# Nanobody replacements against a Cytophagales GOLD domain protein

The target was a GOLD domain-containing protein from Cytophagales, possibly just one domain of it.

Target sequence: MIFVVYIIKSKETMKYLFPLFFLFIFISCDDGNDPNRTGRVVIPIVEMVVPETTEAYSQVSIDIQAIAPNGCHSDLVIEADLTEANRILFTATAFDNGNEMCPDVLVIEDSTFKFNIGANSEYIFQANEAPFDIIRDTTVITQ

Starting nanobody (VHH), numbered sequentially like the target: DVQLQASGGGSVQAGGSLRLSCVASQNLSDDYIPGWYRQVPGSQRERVALIWGKATNYAGSVEGRFTISRDNAKNSIYLQMNNLKPEDSAVYYCRAIYYGNYWGQGTQVTVSS

The predicted pose of the binder on its target:
Amino acid sequence: MIFVVYIIKSKETMKYLFPLFFLFIFISCDDGNDPNRTGRVVIPIVEMVVPETTEAYSQVSIDIQAIAPNGCHSDLVIEADLTEANRILFTATAFDNGNEMCPDVLVIEDSTFKFNIGANSEYIFQANEAPFDIIRDTTVITQ
Amino acid sequence: DVQLQASGGGSVQAGGSLRLSCVASQNLSDDYIPGWYRQVPGSQRERVALIWGKATNYAGSVEGRFTISRDNAKNSIYLQMNNLKPEDSAVYYCRAIYYGNYWGQGTQVTVSS
Repeated sequence: MIFVVYIIKSKETMKYLFPLFFLFIFISCDDGNDPNRTGRVVIPIVEMVVPETTEAYSQVSIDIQAIAPNGCHSDLVIEADLTEANRILFTATAFDNGNEMCPDVLVIEDSTFKFNIGANSEYIFQANEAPFDIIRDTTVITQ
Repeated sequence: DVQLQASGGGSVQAGGSLRLSCVASQNLSDDYIPGWYRQVPGSQRERVALIWGKATNYAGSVEGRFTISRDNAKNSIYLQMNNLKPEDSAVYYCRAIYYGNYWGQGTQVTVSS
């Protein structure tokens, strides 16, 4: 179980209130009997592999791995969002069933994203790399 | 900065066992996800096993035969490899995921028919 939302210091708490409130509002916590540790939660991306450079108007592969800490997590998915023309944000989420006893197994998602490089001189790939609110930026230079 | 030292490789007949050890230069607390990877020349490294707290993950090809464990008092991670097969022959690497990309040097495992 990940409690990143509830253990973050005051400054970091303000950063997460808005997005996490948004996430919980749109993710129904509806297993019927436990007060709301249930729902879709953000899962840390633990690895993002990008090429060091690429060519304009070519395709690159981005390998992403996310790890949920126990078997109470299901439907672990990684999504890519173009936040600007040259900036891609990867987000991993999973459904947490809210049980107090969880199987002692890691839930792992490995995904490969194909991204078409255009004319921009650089591309920025962003991912949350850890359970501790760290976002990794990786800049790829277009040749 | 974490340094990892892997050991315990060697040669063994098919059906045999080996135990790999990996000693970390500092405490591998709950902030780290330790694991074992292996590589056959000319191939990509593949994940063999991960451990995070009590939770584990194994490659399908080794599940039921290999066991990952950790001893926090010794800053060590272990891979017990039982019922070894020739296809398990590879260089084995330990790794610690999180806050950095920490790899140990490899240790060779060779399994004879």

All structures and binding effects here were computed, and none was measured.

## The CDR loops

The first design put lysine in place of Ala55 in CDR2 and tryptophan in place of Tyr98 in CDR3. The alanine had rested against target Asp104, Val105 and Leu106, and the tyrosine against target Pro131. Together, the replacements yielded a far looser predicted binder, with no reliable pose. Both added bulk, but either could have been responsible, and the starting design remained the reference.

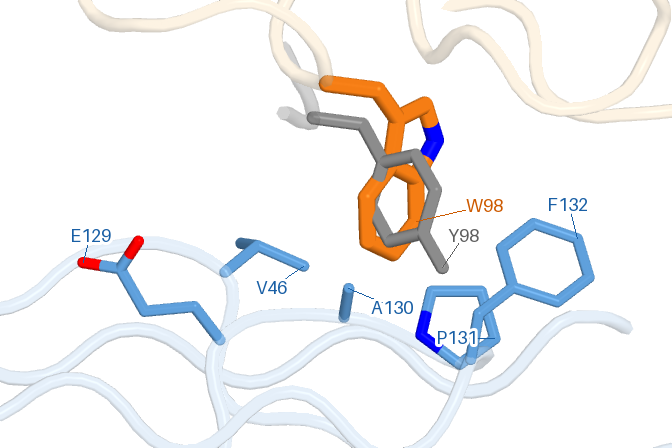
Tryptophan in place of Tyr98, laid onto the earlier pose near target Pro131 and Phe132, with the old side chain gray, the new one orange and target residues blue. Here and below, any dashes link polar atoms that lie close in one sampled model; the text counts only contacts that most of the models share.

Next came methionine in place of Leu50 and glycine in place of Tyr98. The leucine had only grazed target Ile67, Leu106 and Ile108, while the tyrosine lay on Pro131. Once both were made, the predicted interaction was strengthened, and this design became the reference. Met50 settled against the two target isoleucines, and Gly98 just brushed target Phe132. The flexible methionine may have reached that hydrophobic surface better, or losing the ring may have freed CDR3; the effects were not separated.

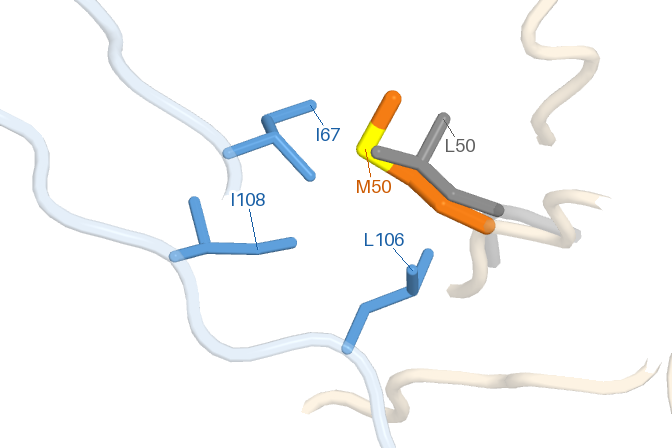
Methionine in place of Leu50, beside target Ile67, Leu106 and Ile108.

Another design tried tyrosine in place of Ala55, whose methyl group sat against target Asp104 through Leu106. This likely made the nanobody a much looser binder than the reference. No dependable pose emerged, suggesting that this stretch of target loop lay too close to admit an aromatic ring.

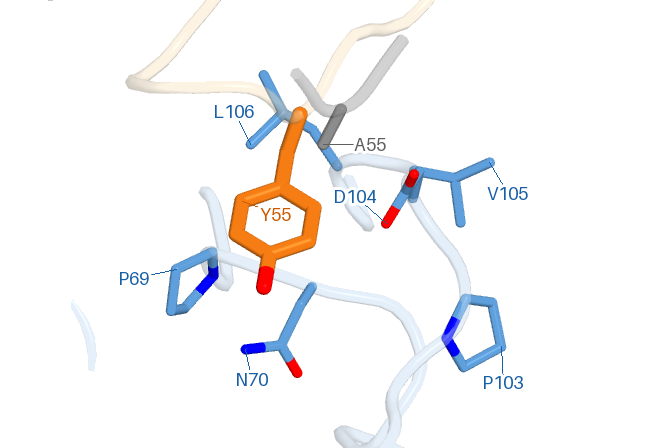
Tyrosine in place of Ala55, with target Pro69 and the loop from Pro103 to Leu106.

Glycine in place of Arg95 removed a CDR3 side chain that had formed a salt bridge with target Glu47. The predicted verdict was a large loss. The complex had no convincing arrangement, plausibly because the charge pair had anchored CDR3, though glycine could also have loosened the base of the loop.

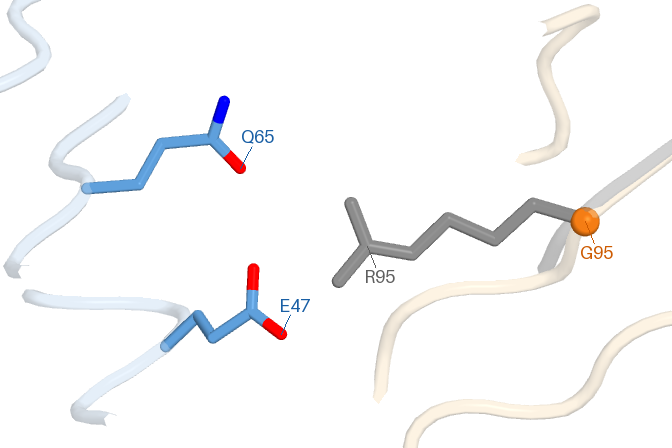
Glycine in place of Arg95, laid onto the earlier pose near target Glu47 and Gln65.

Leucine in place of Ile33, in CDR1, was paired with glycine in place of Ile97. These isoleucines had contacted target Ile67 and Val46, respectively. The variant was predicted to perform far worse than the reference and could not be placed with confidence. Reshaping one hydrophobic side chain and deleting another probably spoiled the fit, in unknown shares.

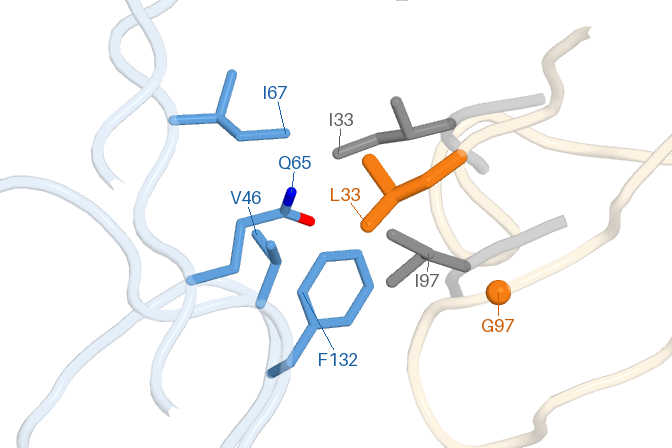
Leucine in place of Ile33 and glycine in place of Ile97, with target Val46, Ile67 and Phe132.

## Along the target's Asp104 to Ile108 stretch

Aspartate in place of Asn57 changed a residue that had hydrogen-bonded to the backbone of target Leu106 and leaned on Ile108. It yielded a predicted binder about equivalent to the reference and was not kept. Asp57 lay against both target residues without the hydrogen bond. Its similar shape apparently sufficed, so that bond seemed dispensable.

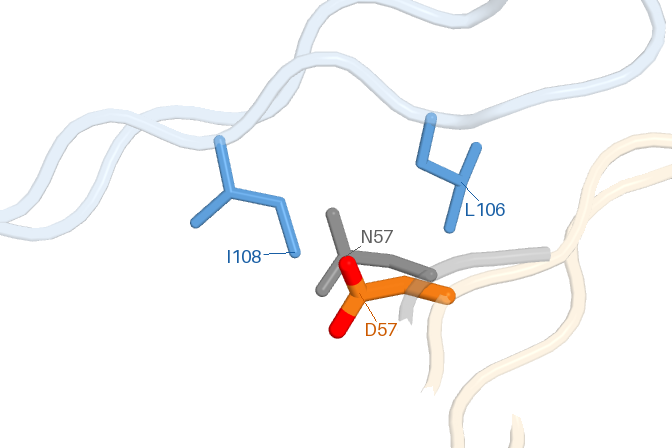
Aspartate in place of Asn57, next to target Leu106 and Ile108.

The following design combined arginine in place of Lys54 with valine in place of Gly98. The lysine had lain against target Asp104, and the glycine had skimmed Phe132. With these made, the modelled interaction was undermined. Arg54 hardly reached Asp104, and Val98 found no lasting partner. Keeping the positive charge did not keep the contact, though valine might also have cost CDR3 useful flexibility.

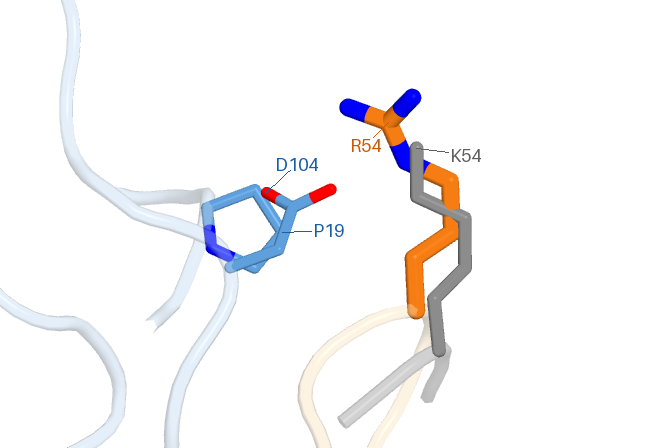
Arginine in place of Lys54, with target Asp104 and Pro19.

Lysine in place of Ala55 returned, now with leucine in place of Thr56. Beside the alanine's contacts with target Asp104 through Leu106, the threonine's backbone had hydrogen-bonded to the backbones of Asp104 and Leu106. The pair likely made the nanobody a far looser binder, and no trustworthy pose remained. Backbone pairing requires close approach, which a long side chain at 55 could have blocked. Leucine's own effect stayed unknown.

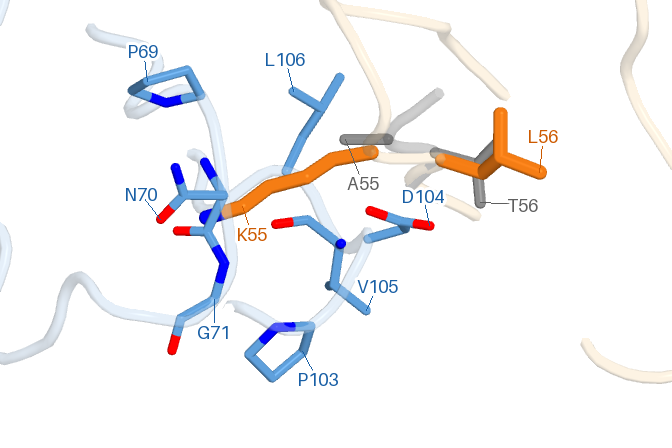
Lysine in place of Ala55 and leucine in place of Thr56, laid onto the earlier pose along target Asp104, Val105 and Leu106.

Lysine in place of Ala55 was also tried with valine in place of Ile97, altering the contacts with that same target loop and with target Val46. The computed verdict was a heavy loss, again without a clear pose. Valine removed only one carbon, so suspicion fell on the lysine, although it was never tested alone.

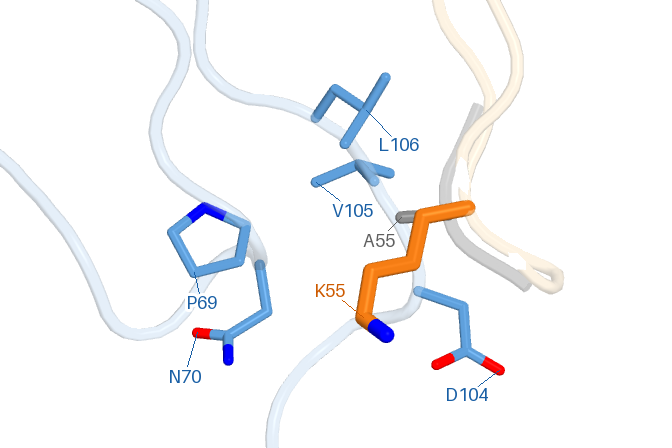
Lysine in place of Ala55, facing target Pro69, Asp104, Val105 and Leu106.

## Around target Val46, Leu106 and Phe132

Glutamate in place of Tyr99 exchanged a CDR3 ring that had been resting on target Phe132. This variant was predicted to perform better than the reference and took over that role. Glu99 itself only grazed target Ile134. Elsewhere, binder Ile33 and Trp52 gained contact with target Val46, while Ile33 left target Ile67 and Ile97 left Val46. Removing the ring may have let the nanobody reseat, since the glutamate's own contact explained little.

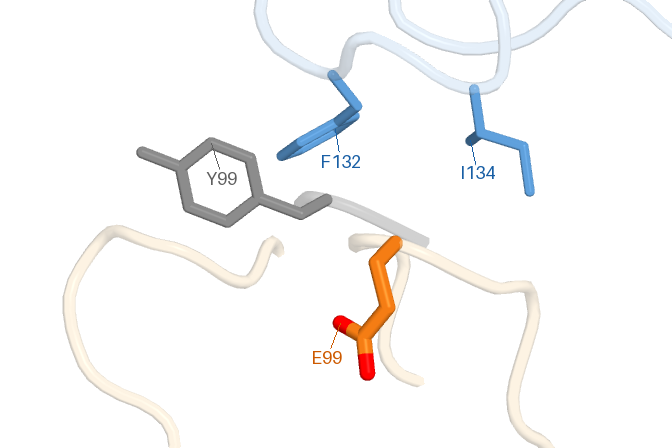
Glutamate in place of Tyr99, near target Phe132 and Ile134.

Aspartate in place of Ile51 affected a CDR2 residue with only a faint contact to target Leu106. It yielded a much looser predicted binder with no settled pose. So small a contact could hardly explain that. This isoleucine usually points into a nanobody's core, where a charge could have disturbed the support for CDR2.

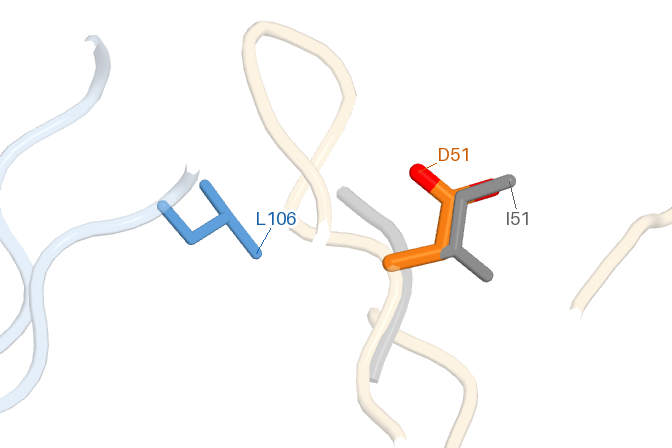
Aspartate in place of Ile51, laid onto the earlier pose near target Leu106.

Then came isoleucine in place of Trp52, whose rings had spanned target Pro44, Val46, Ile67, Leu106 and Pro131. Once it was made, the predicted interaction was severely undermined, and the binding mode became uncertain. Being hydrophobic was apparently not enough, as a small branched side chain could not cover the same surface as the broad indole.

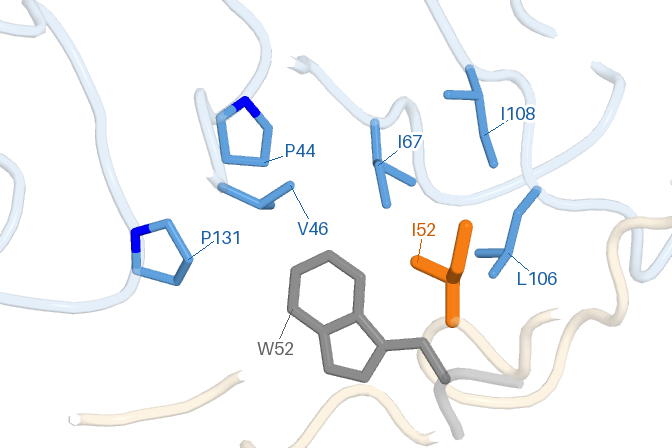
Isoleucine in place of Trp52, laid onto the earlier pose among target Pro44, Val46, Ile67, Leu106 and Pro131.

Glutamate in place of Ile33 changed a side chain now nestled against target Val46 and Phe132. It likely made the nanobody a far looser binder, and no credible pose was found. A carboxylate there would probably have given up its water without finding a polar partner.

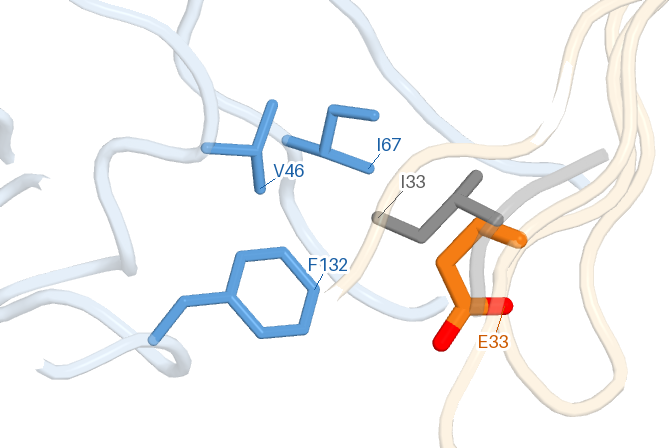
Glutamate in place of Ile33, laid onto the earlier pose by target Val46, Ile67 and Phe132.

Proline in place of Glu99 altered a residue that only skimmed target Ile134. The predicted verdict was neutral, so glutamate stayed. Pro99 rested on target Phe132. That two such different residues did equally well suggested the earlier gain came more from shedding tyrosine than from adding charge.

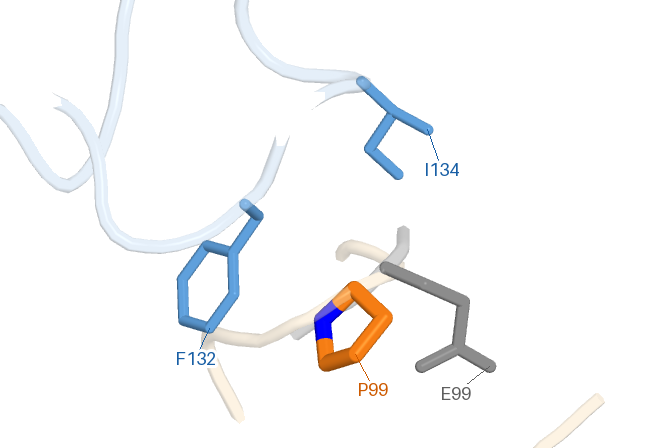
Proline in place of Glu99, beside target Phe132 and Ile134.

Tyrosine in place of Trp52 came with valine in place of Lys54. The tryptophan had covered the hydrophobic patch around target Val46 and Leu106, and the lysine by now formed a salt bridge with target Asp104. The variant was predicted to perform worse than the reference. Tyr52 retained only Leu106, and Val54 touched Asp104 without the charge pair. Binder Ile33 moved from target Val46 to Ile67, Met50 gained target Ile108, and Tyr37 hydrogen-bonded to target Gln65. These new contacts apparently could not offset the smaller ring, the lost salt bridge, or both.

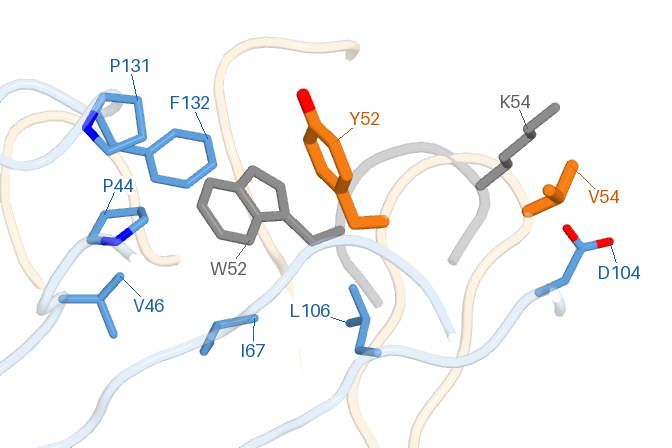
Tyrosine in place of Trp52 and valine in place of Lys54, with target Val46, Ile67, Asp104 and Leu106.

## The bases and flanks of CDR2 and CDR3

Isoleucine in place of Ala55 and lysine in place of Arg95 changed the contact with target Asp104 through Leu106 and the salt bridge to target Glu47. They yielded a far looser predicted binder that lacked a well-defined pose. Crowding at 55 would fit the earlier designs, so this said little about whether lysine could stand in for arginine.

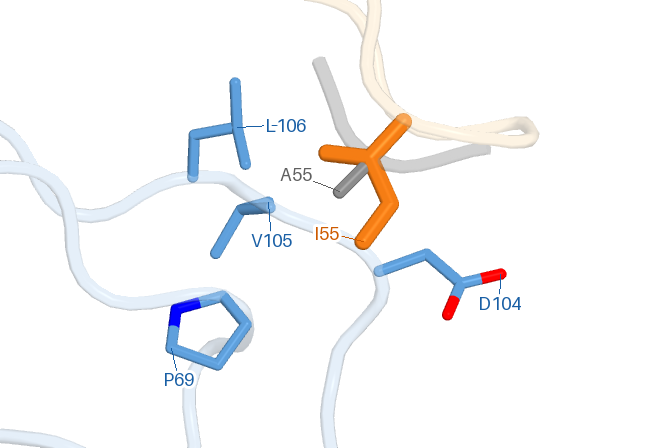
Isoleucine in place of Ala55, against target Pro69, Asp104, Val105 and Leu106.

Leucine in place of Ile97 reshaped a side chain that was now leaning on target Phe132. Once it was made, the predicted interaction was strengthened, giving a new reference. Leu97 reached target Val46, while binder Glu99 settled on target Phe132 and hydrogen-bonded to the backbone of Asp133, despite nearing that residue's negative charge. Moving the branch point outward probably let CDR3 engage both sites at once.

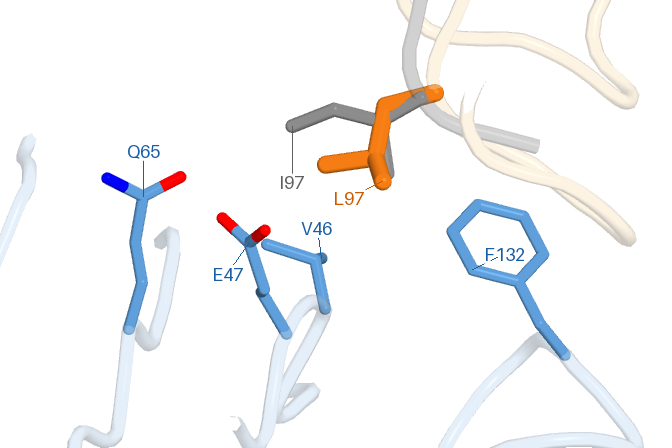
Leucine in place of Ile97, with target Val46, Glu47, Gln65 and Phe132.

## The whole interface

That design was the best overall, carrying Met50, Leu97, Gly98 and Glu99. It was predicted to bind far better than the starting nanobody, with moderate confidence in the modelled interface.

Final sequence: DVQLQASGGGSVQAGGSLRLSCVASQNLSDDYIPGWYRQVPGSQRERVAMIWGKATNYAGSVEGRFTISRDNAKNSIYLQMNNLKPEDSAVYYCRALGEGNYWGQGTQVTVSS

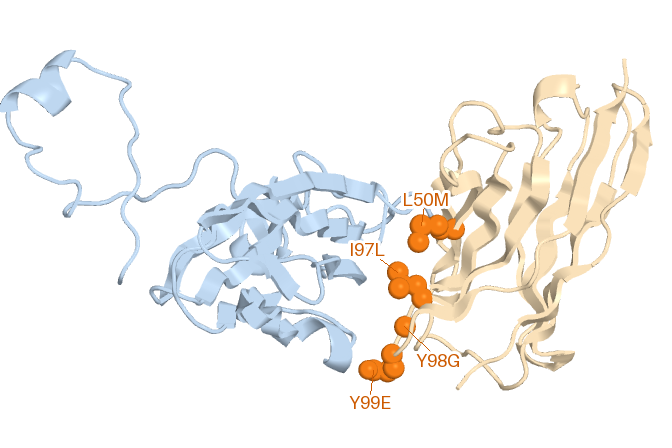
The final complex, with the target pale blue, the binder pale orange and the side chains that differ from the start as orange spheres.

The predictions favored a well-fitted hydrophobic cover for target Val46, Ile67, Leu106 and Phe132: broad tryptophan at binder position 52, isoleucine at 33, leucine at 97 and possibly methionine at 50. They also favored a tiny alanine at 55, beside the Thr56 backbone that paired with target Asp104 and Leu106. Positive side chains met the target's acids, with Arg95 on Glu47, Lys54 near Asp104 and the unvaried framework Arg47 on Asp110.

Position 57 accepted asparagine or aspartate, glutamate or proline suited 99 better than tyrosine, and glycine served at 98, though it was never tested alone. The predictions argued against bulk at 55, a smaller side chain at 52, negative charge at 33 or 51, and removal of the arginine at 95.